Mutational analysis of a nanobody designed against an Immunity 22 family protein

The starting design was a 114-residue nanobody (VHH) that sat against an Immunity 22 family protein from Gammaproteobacteria, using all three CDR loops and part of its framework. Every structure and binding effect described here was computed, and none was measured. Numbering is sequential along each chain and follows no antibody scheme.

Target sequence: MIQCNSLTDLINLSIDKGDDLNCWIYTNISTWNNSPSSAKFFFIDEDEVYDMADDEVYETENGGYLPLTLRELDLYPWFESGTLVGVIENASITQAPGQNEVDRFIFAANYYREYDDFYDYPDTSA

Starting nanobody sequence: QVQLVESGGGLVQVGGSLRLSCVVSGSISSLQEVGWYRQAPGKRREMVADIGSNDRIKYAGSVKGRFTISRDNAKKTSYLQMNNVKPEDTGVYYCRLMQSGEYWGQGTQVTVSS

This is the structural model for those sequences.
């Protein structure tokens, strides 16, 4: 399991390793919706969770299982790691992003979650 | 919203075959990650098979070589082909969709009899 404590950490990790992680990213959806810059993100390998003992996991509201140590965080699946790389690439976001890139990331991630598709940025090359 | 409906469950003899289907409806363009899980009485729900958005397929060790998962994005449907079934395959089978959220069907009962 890998934890990112900021959007900058999340973006940097995703650019560096996101295509190789092959897992889902979990976050507190209320925090993401209301204050995305305060959100924390958890890359969780489900094979590891299903191999855990019954007393080391809890059942989420939706019927899945997560490590018991994370129960208080009220985590929900947010993005698959490879899909988030696609969002970052489509929005032309680079490592060590400035605030404008972070704001663009938030929009792009929310668009993908709503429409199951990447935002179509205008092509300015003539 | 997104809804998942399983079908194809029922009674099957040991060594027999059964095919489960899961139709996904709602505002989605394609299936990202689809899976099949099962639950025996008194046990937690366990993964049986899964297809990720990158088309990588995973199987539980207990079903590998006997079960086959597949997906048809045009029909928004996933399938579980169950061959050479065993008594330990008995349980409620649930389909799962992971796509900006986690969604589960209501389940379909599979009972393997000798």
């Amino acid at each position: 399991m890998i934890q990112c404590n900021s959007l900058t950490d999340l973006i940097n990790l995703s650019i560096d390793k996101g295509d190789d992680l092959n897992c889902w990213i979990y976050t507190n959806i209320s925090t993401w919706n209301n204050s995305p810059s305060s959100a924390k993100f958890f890359f969780i390998d489900e094979d590891e969770v299903y191999d855990m003992a019954d007393d080391e996991v809890y059942e989420t509201e939706n019927g899945g299982y997560l490590p018991l140590t994370l129960r208080e965080l009220d985590l929900y699946p947010w993005f698959e790691s490879g899909t988030l790389v696609g969002v970052i690439e489509n929005a032309s976001i680079t490592q060590a992003p400035g605030q404008n890139e972070v704001d663009r990331f938030i929009f792009a991630a929310n668009y993908y979650r709503e429409y199951d598709d990447f935002y179509d940025y205008p092509d300015t090359s003539a | 919203q997104v809804q998942l409906v399983e079908s194809g469950g029922g009674l099957v003899q040991v060594g027999g075959s059964l095919r489960l289907s899961c139709v996904v409806s709602g505002s989605i363009s394609s299936l990202q990650e689809v899976g099949w899980y099962r639950q025996a009485p008194g046990k937690r729900r366990e993964m049986v098979a899964d297809i990720g958005s990158n088309d990588r397929i995973k199987y539980a060790g207990s079903v590998k070589g006997r079960f086959t998962i597949s997906r048809d994005n045009a029909k928004k449907t996933s399938y579980l082909q169950m061959n050479n079934v065993k008594p330990e395959d008995t349980g409620v089978y649930y389909c799962r969709l992971m796509q900006s959220g986690e969604y589960w069907g209501q389940g379909t009962q599979v009972t393997v009899s000798s």

In CDR1, Gln32 and Glu33 hydrogen-bonded to target Tyr112 and Trp24, respectively. In CDR3, Met98 rested against target Trp24 and Pro77. Arg44 (framework), Lys58 (CDR2) and Arg96 (CDR3) formed salt bridges with target Asp54, Asp47 and Glu46, respectively. Each mutant was compared with the parent sequence, the best design up to that point. Below, residues belong to the nanobody unless assigned to the target.

The p.Ile28Val/p.Ser29Thr/p.Gly101Ser mutant was predicted to bind less well than the parent sequence. CDR1 positions 28 and 29 only grazed target Asp116 before and after, and CDR3 position 101 stayed marginal beside target Pro77. Tyr37 gained a hydrogen bond to target Glu46, so the contacts did not explain the decline.

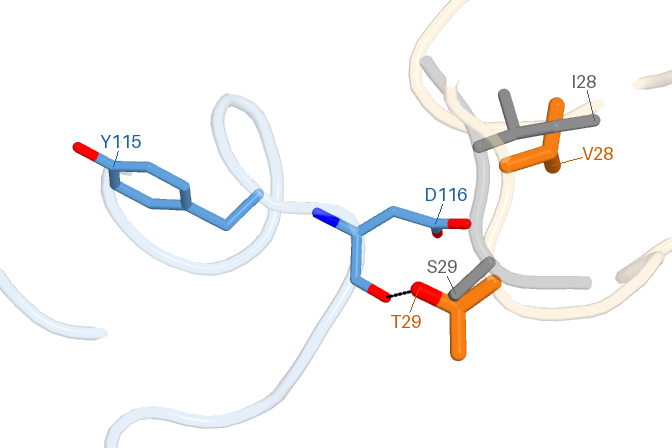
p.Ser29Thr and p.Ile28Val near target Tyr115 and Asp116, with old side chains gray, new ones orange and target residues blue. Dashes in these pictures mark polar contacts in a single prediction; a bond that most other predictions lack is treated as absent in the text.

For p.Gln32Val/p.Arg96Tyr/p.Met98Asp, the calculation flagged a large affinity loss, and the nanobody could not be placed reliably. Valine could not supply the hydrogen bond to target Tyr112, nor tyrosine the salt bridge to target Glu46, while aspartate put a charge where methionine had met target Trp24 and Pro77. Any of these could have contributed.

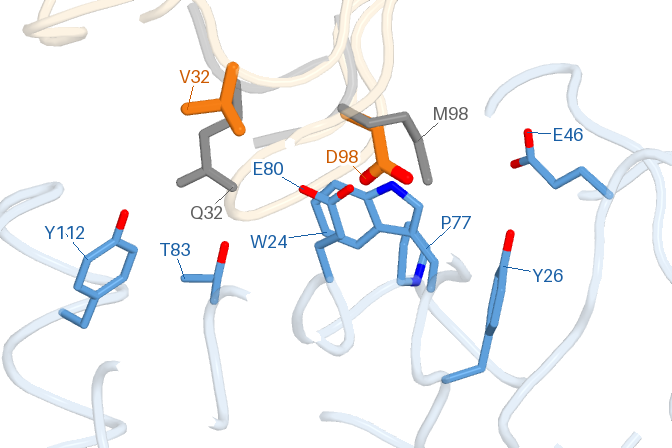
p.Gln32Val and p.Met98Asp laid onto the parent's pose, near target Trp24, Pro77 and Tyr112.

The p.Ser29Tyr/p.Ser100Arg pair appeared beneficial to predicted binding and was carried forward. Both serines had made only glancing contacts. Tyr29 lay against target Tyr115 and Asp116, with a backbone hydrogen bond to the latter. In CDR3, Arg100 leaned on target Arg113, bonded to its backbone and formed a salt bridge with target Asp116. The longer side chains probably helped by reaching this segment, although Gln32 lost its bond to target Tyr112.

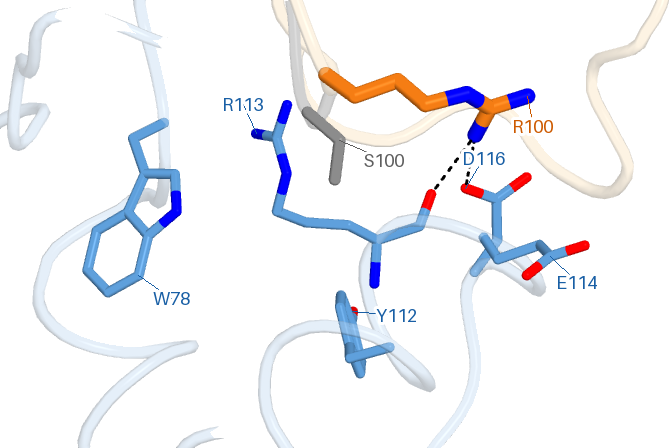
p.Ser100Arg near target Tyr112, Arg113 and Asp116.

Evaluation of p.Ile28Val/p.Gly101Thr gave a much looser predicted binder, with no dependable pose. The original residues had only brushed target Asp116 and Pro77. Glycine permits backbone angles that threonine disfavors, so CDR3 may have been distorted, but the valine could equally have mattered.

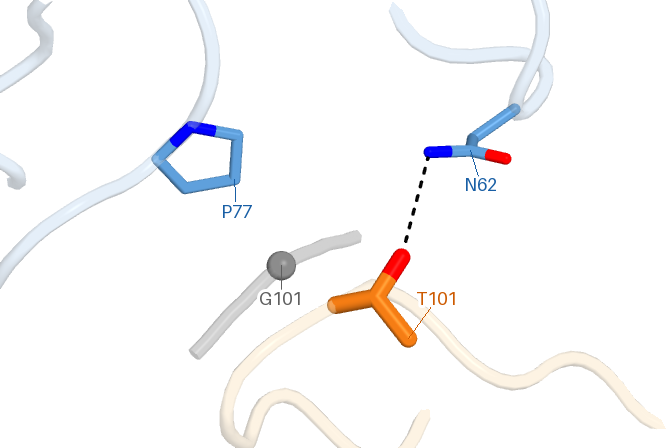
p.Gly101Thr near target Asn62 and Pro77.

According to the prediction, p.Ile28Ser/p.Glu33Leu bound far worse than the parent sequence. Leu33 still touched target Trp24 but could not hydrogen-bond to it. Ser28 made no lasting contact, neighboring Tyr29 lost its hold on target Tyr115 and Asp116, and Lys58 switched from target Asp47 to Asp45. Removing an acid from beside target Glu46 and Glu80 evidently did not compensate.

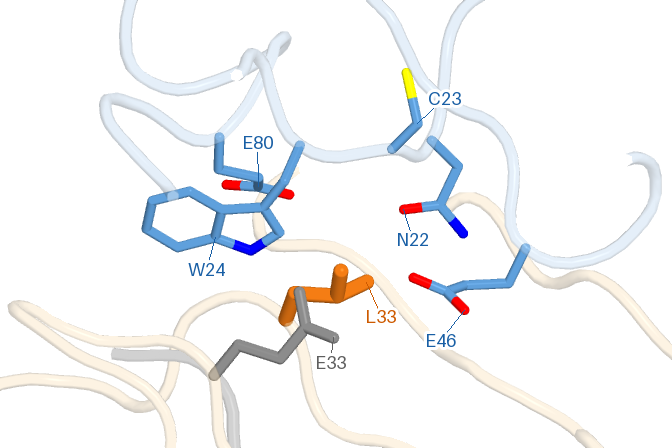
p.Glu33Leu near target Trp24, Glu46 and Glu80.

With p.Ser30Arg/p.Ser53Thr/p.Gln99Asn, the model signaled an affinity gain, and this mutant became the parent sequence. Where Ser30 had skimmed target Asp116, Arg30 pressed against it and hydrogen-bonded to both it and target Tyr112. Asn99 preserved the glutamine's bond to target Asp116, whereas Thr53 in CDR2 gave up the serine's bonds to target Glu80 and Thr83. The long, positive arginine was the likeliest contributor, though it was not tested alone.

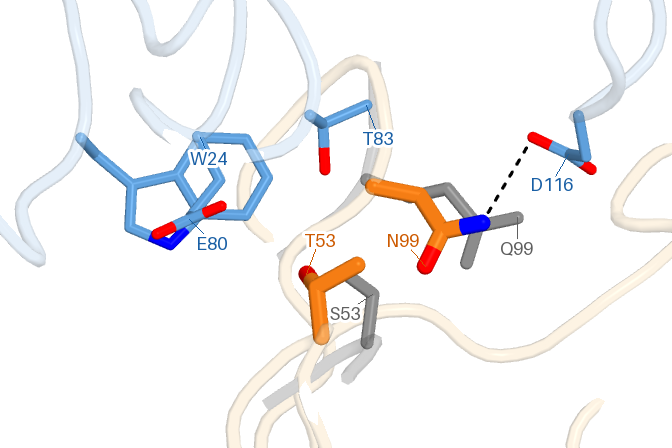
p.Ser53Thr and p.Gln99Asn near target Glu80, Thr83 and Asp116.

The p.Ser27Asn/p.Asn99His/p.Glu102Val combination appeared strongly detrimental to modelled binding. His99 kept the bond to target Asp116, and Val102 kept contact with target Pro77 while adding target Asn62. Asn27 lost only a faint contact with target Asp116. Elsewhere, backbone-mediated bonds from Arg45 to target Gly63 and from Arg100 to target Arg113 disappeared, but the mutated sites offered little explanation.

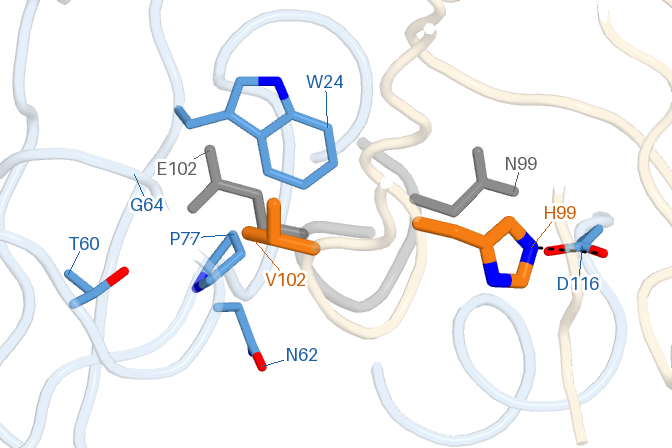
p.Glu102Val and p.Asn99His near target Asn62, Pro77 and Asp116.

The p.Ile28Lys/p.Asn99Ile/p.Arg100Lys mutant was computed to be a far weaker binder, and its placement was uncertain. Isoleucine could not reproduce the side-chain bond of Asn99 to target Asp116. Lys100 kept the charge but lacked the guanidinium group that had lain by target Arg113, and Lys28 replaced a hydrophobic residue that may have supported CDR1.

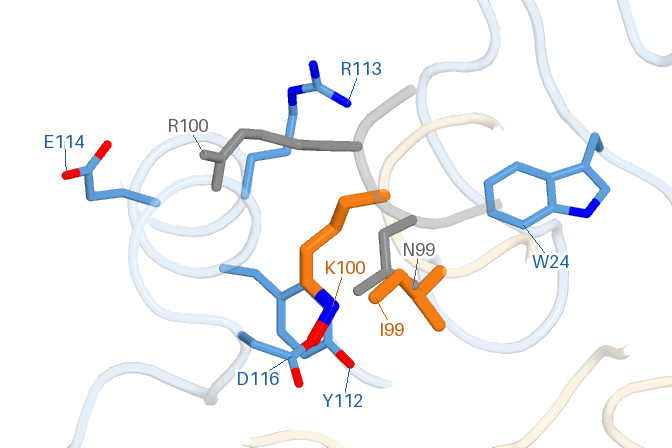
p.Arg100Lys and p.Asn99Ile near target Arg113 and Asp116.

The prediction placed p.Thr53Ser/p.Arg96Lys/p.Arg100Gly far below the parent sequence. Ser53 recovered its bonds to target Glu80 and Thr83, and Lys96 maintained the salt bridge with target Glu46. Gly100, however, retained only a slight touch of target Arg113 and no hydrogen bond, making it the most plausible cause.

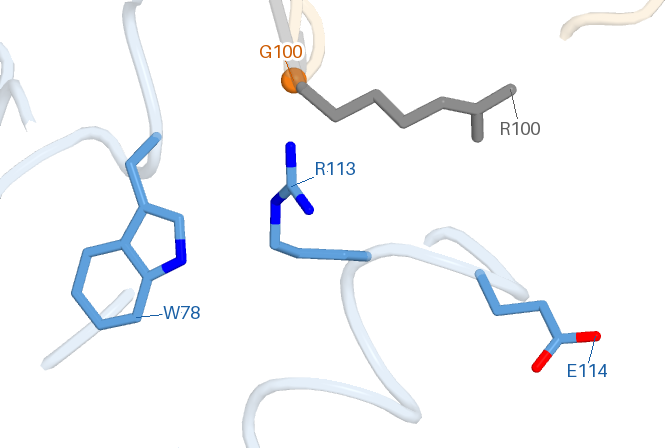
p.Arg100Gly near target Trp78, Arg113 and Glu114.

For p.Glu33Gln/p.Gly52Leu/p.Arg100Ser, a gain in affinity was computed, and all three mutations were retained. Gln33 kept the hydrogen bond to target Trp24 without placing a negative charge beside target Glu46, which probably eased repulsion, although Asp50 now approached that same acid. Ser100, the starting residue, maintained packing and a backbone bond with target Arg113, so arginine was dispensable here. CDR2 position 52 made no persistent contact as glycine or leucine.

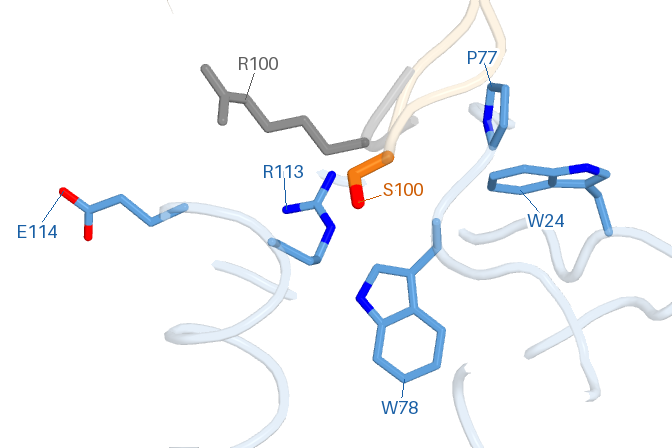
p.Arg100Ser near target Trp24, Pro77 and Arg113.

The p.Tyr29Phe/p.Thr53Ser/p.Ser100Gly changes appeared very harmful to predicted binding. Phe29 lost the contact with target Tyr115 and the backbone bond to target Asp116, suggesting that an aromatic ring alone might not suffice. Gly100 again largely let go of target Arg113, and a hydrogen bond from Ser53 to target Glu80 did not rescue the mutant.

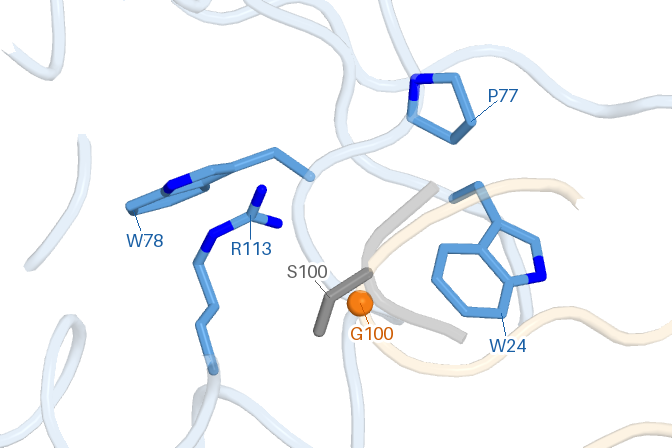
p.Ser100Gly near target Trp78 and Arg113.

Evaluation of p.Thr53His/p.Lys58Arg/p.Met98Ile yielded much weaker expected binding and no trustworthy complex. Histidine added bulk beside target Glu80, and arginine reshaped the cation paired with target Asp47. Branched isoleucine may have fitted target Trp24 and Pro77 less well than flexible methionine, but these effects could not be separated.

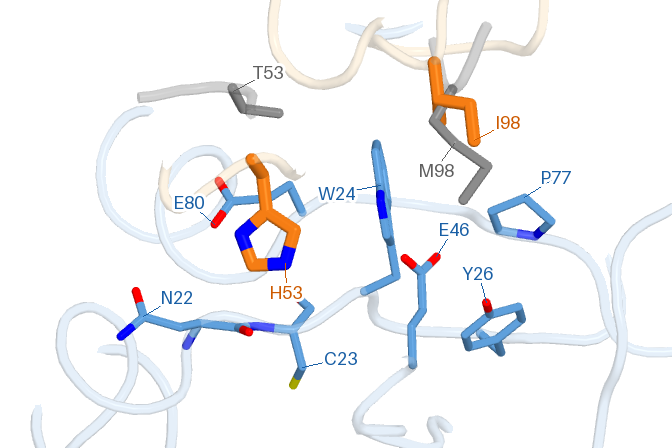
p.Thr53His and p.Met98Ile near target Trp24, Pro77 and Glu80.

According to the model, p.Tyr29Phe/p.Arg96Gly/p.Gly101Thr bound far more poorly, without a credible pose. The mutations removed the hydroxyl of Tyr29 and the charge that paired with target Glu46. Gly101 had by now formed a main-chain hydrogen bond with target Pro77, which a branched residue might have disturbed.

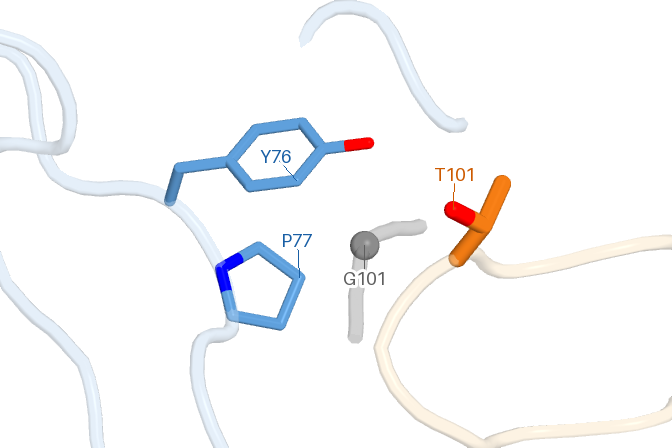
p.Gly101Thr near target Tyr76 and Pro77.

For p.Arg30His/p.Gln33Trp/p.Arg96His, the calculation indicated a steep fall in affinity. His30 lost the bond to target Tyr112, and His96 lost the salt bridge to target Glu46, consistent with histidine being shorter and mostly uncharged. Trp33 spread over target Cys23, Trp24 and Glu80 but forfeited the hydrogen bond to target Trp24. Arg45 also lost its salt bridge with target Glu59.

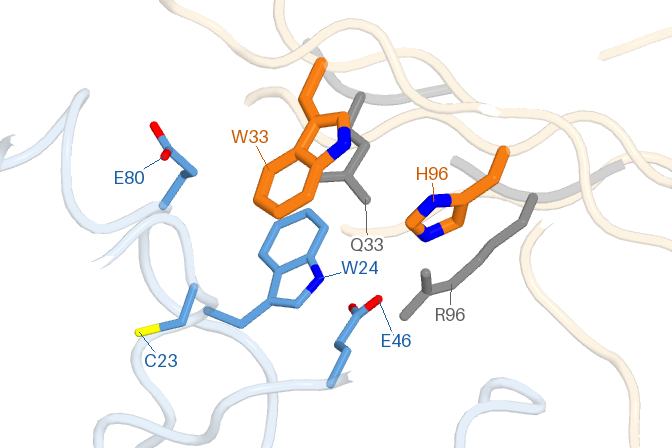
p.Gln33Trp and p.Arg96His near target Trp24, Glu46 and Glu80.

The p.Gln33Met/p.Asn99His/p.Glu102Ser set appeared highly unfavorable for computed binding, and the binding mode was unresolved. Methionine lacked the amide that had bonded to target Trp24, and serine offered less surface to target Pro77. Histidine had earlier managed the bond to target Asp116, though also in a much weaker predicted binder.

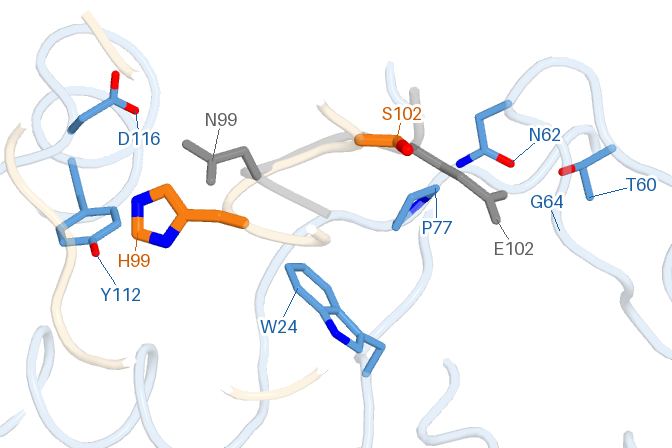
p.Glu102Ser and p.Asn99His near target Pro77 and Asp116.

The p.Tyr29Arg/p.Ser100Gly mutant emerged as a far looser binder in the prediction. Arg29 held on to target Asp116 but not to target Tyr115, Gly100 lost its bond to target Arg113, and Asn99 no longer bonded to target Asp116. A positive charge near this acid thus did not offset what seemed a general loosening along the segment.

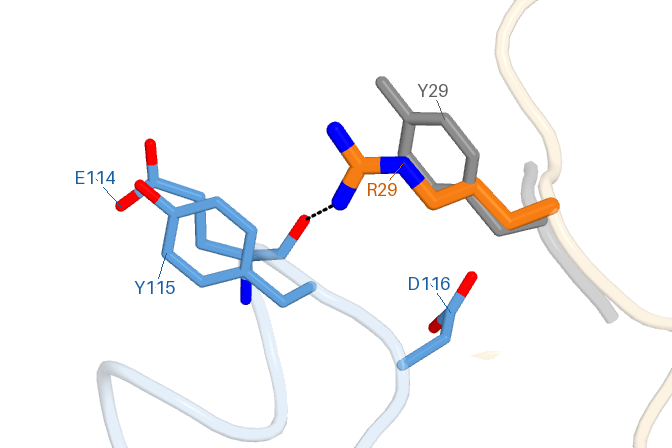
p.Tyr29Arg near target Tyr115 and Asp116.

The prediction ranked p.Lys58Arg/p.Met98Tyr/p.Ser100Asp far behind the parent sequence and left its position in doubt. Arg58 preserved the charge facing target Asp47, but a rigid tyrosine may have crowded target Trp24 and Pro77. Asp100, replacing the serine at target Arg113, also brought negative charge toward a largely acidic surface.

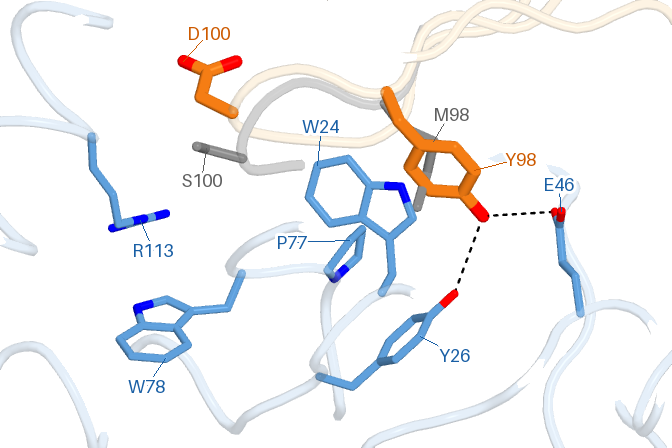
p.Met98Tyr and p.Ser100Asp near target Trp24, Pro77 and Arg113.

With p.Tyr29Ser/p.Val34Met/p.Ser100Asn, the model pointed to an affinity loss. Asn100 stayed engaged with target Arg113 and added a bond to target Asp116, while CDR1 position 34 remained without stable contact. Ser29 made only fleeting contact with target Tyr115 and Asp116, and Glu102 left target Pro77. These losses probably outweighed the new bond.

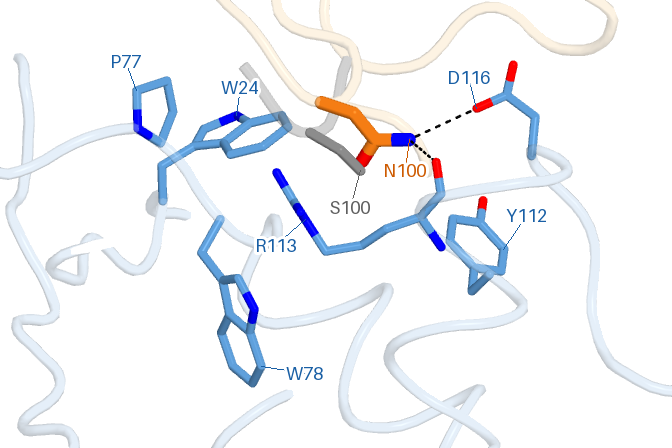
p.Ser100Asn near target Arg113 and Asp116.

The best design overall was p.Ser29Tyr/p.Ser30Arg/p.Glu33Gln/p.Gly52Leu/p.Ser53Thr/p.Gln99Asn, with position 100 back at serine. It was predicted to bind far better than the starting design, through a confidently modelled interface.

Final nanobody sequence: QVQLVESGGGLVQVGGSLRLSCVVSGSIYRLQQVGWYRQAPGKRREMVADILTNDRIKYAGSVKGRFTISRDNAKKTSYLQMNNVKPEDTGVYYCRLMNSGEYWGQGTQVTVSS

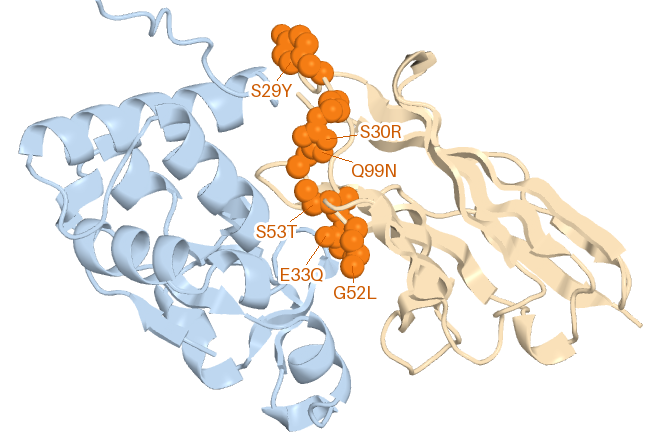
The final complex, with the target pale blue, the nanobody pale orange and side chains that differ from the start as orange spheres.

The predictions favored a firm hold on the target segment from Tyr112 to Asp116. This came from tyrosine at position 29 against target Tyr115, arginine at 30 bonding to target Tyr112, amides at 32 and 99 bonding to target Asp116, and serine or arginine at 100 against target Arg113. Target Trp24 and Pro77 were best served by a neutral hydrogen-bonding glutamine at 33, a flexible methionine at 98 and glycine at 101. Arg44, Arg45, Lys58 and Arg96 matched target Asp54, Glu59, Asp47 and Glu46, respectively, while framework Trp104 covered target Gly63 and Gly64.

The predictions disfavored glycine at 100, hydrophobic residues at 33, loss of the positive charge at 96, and replacement of Ile28, Tyr29, Met98 or Gly101. Because mutations were always tested in groups, these preferences remained inferences, best supported where the same contact was lost in several mutants.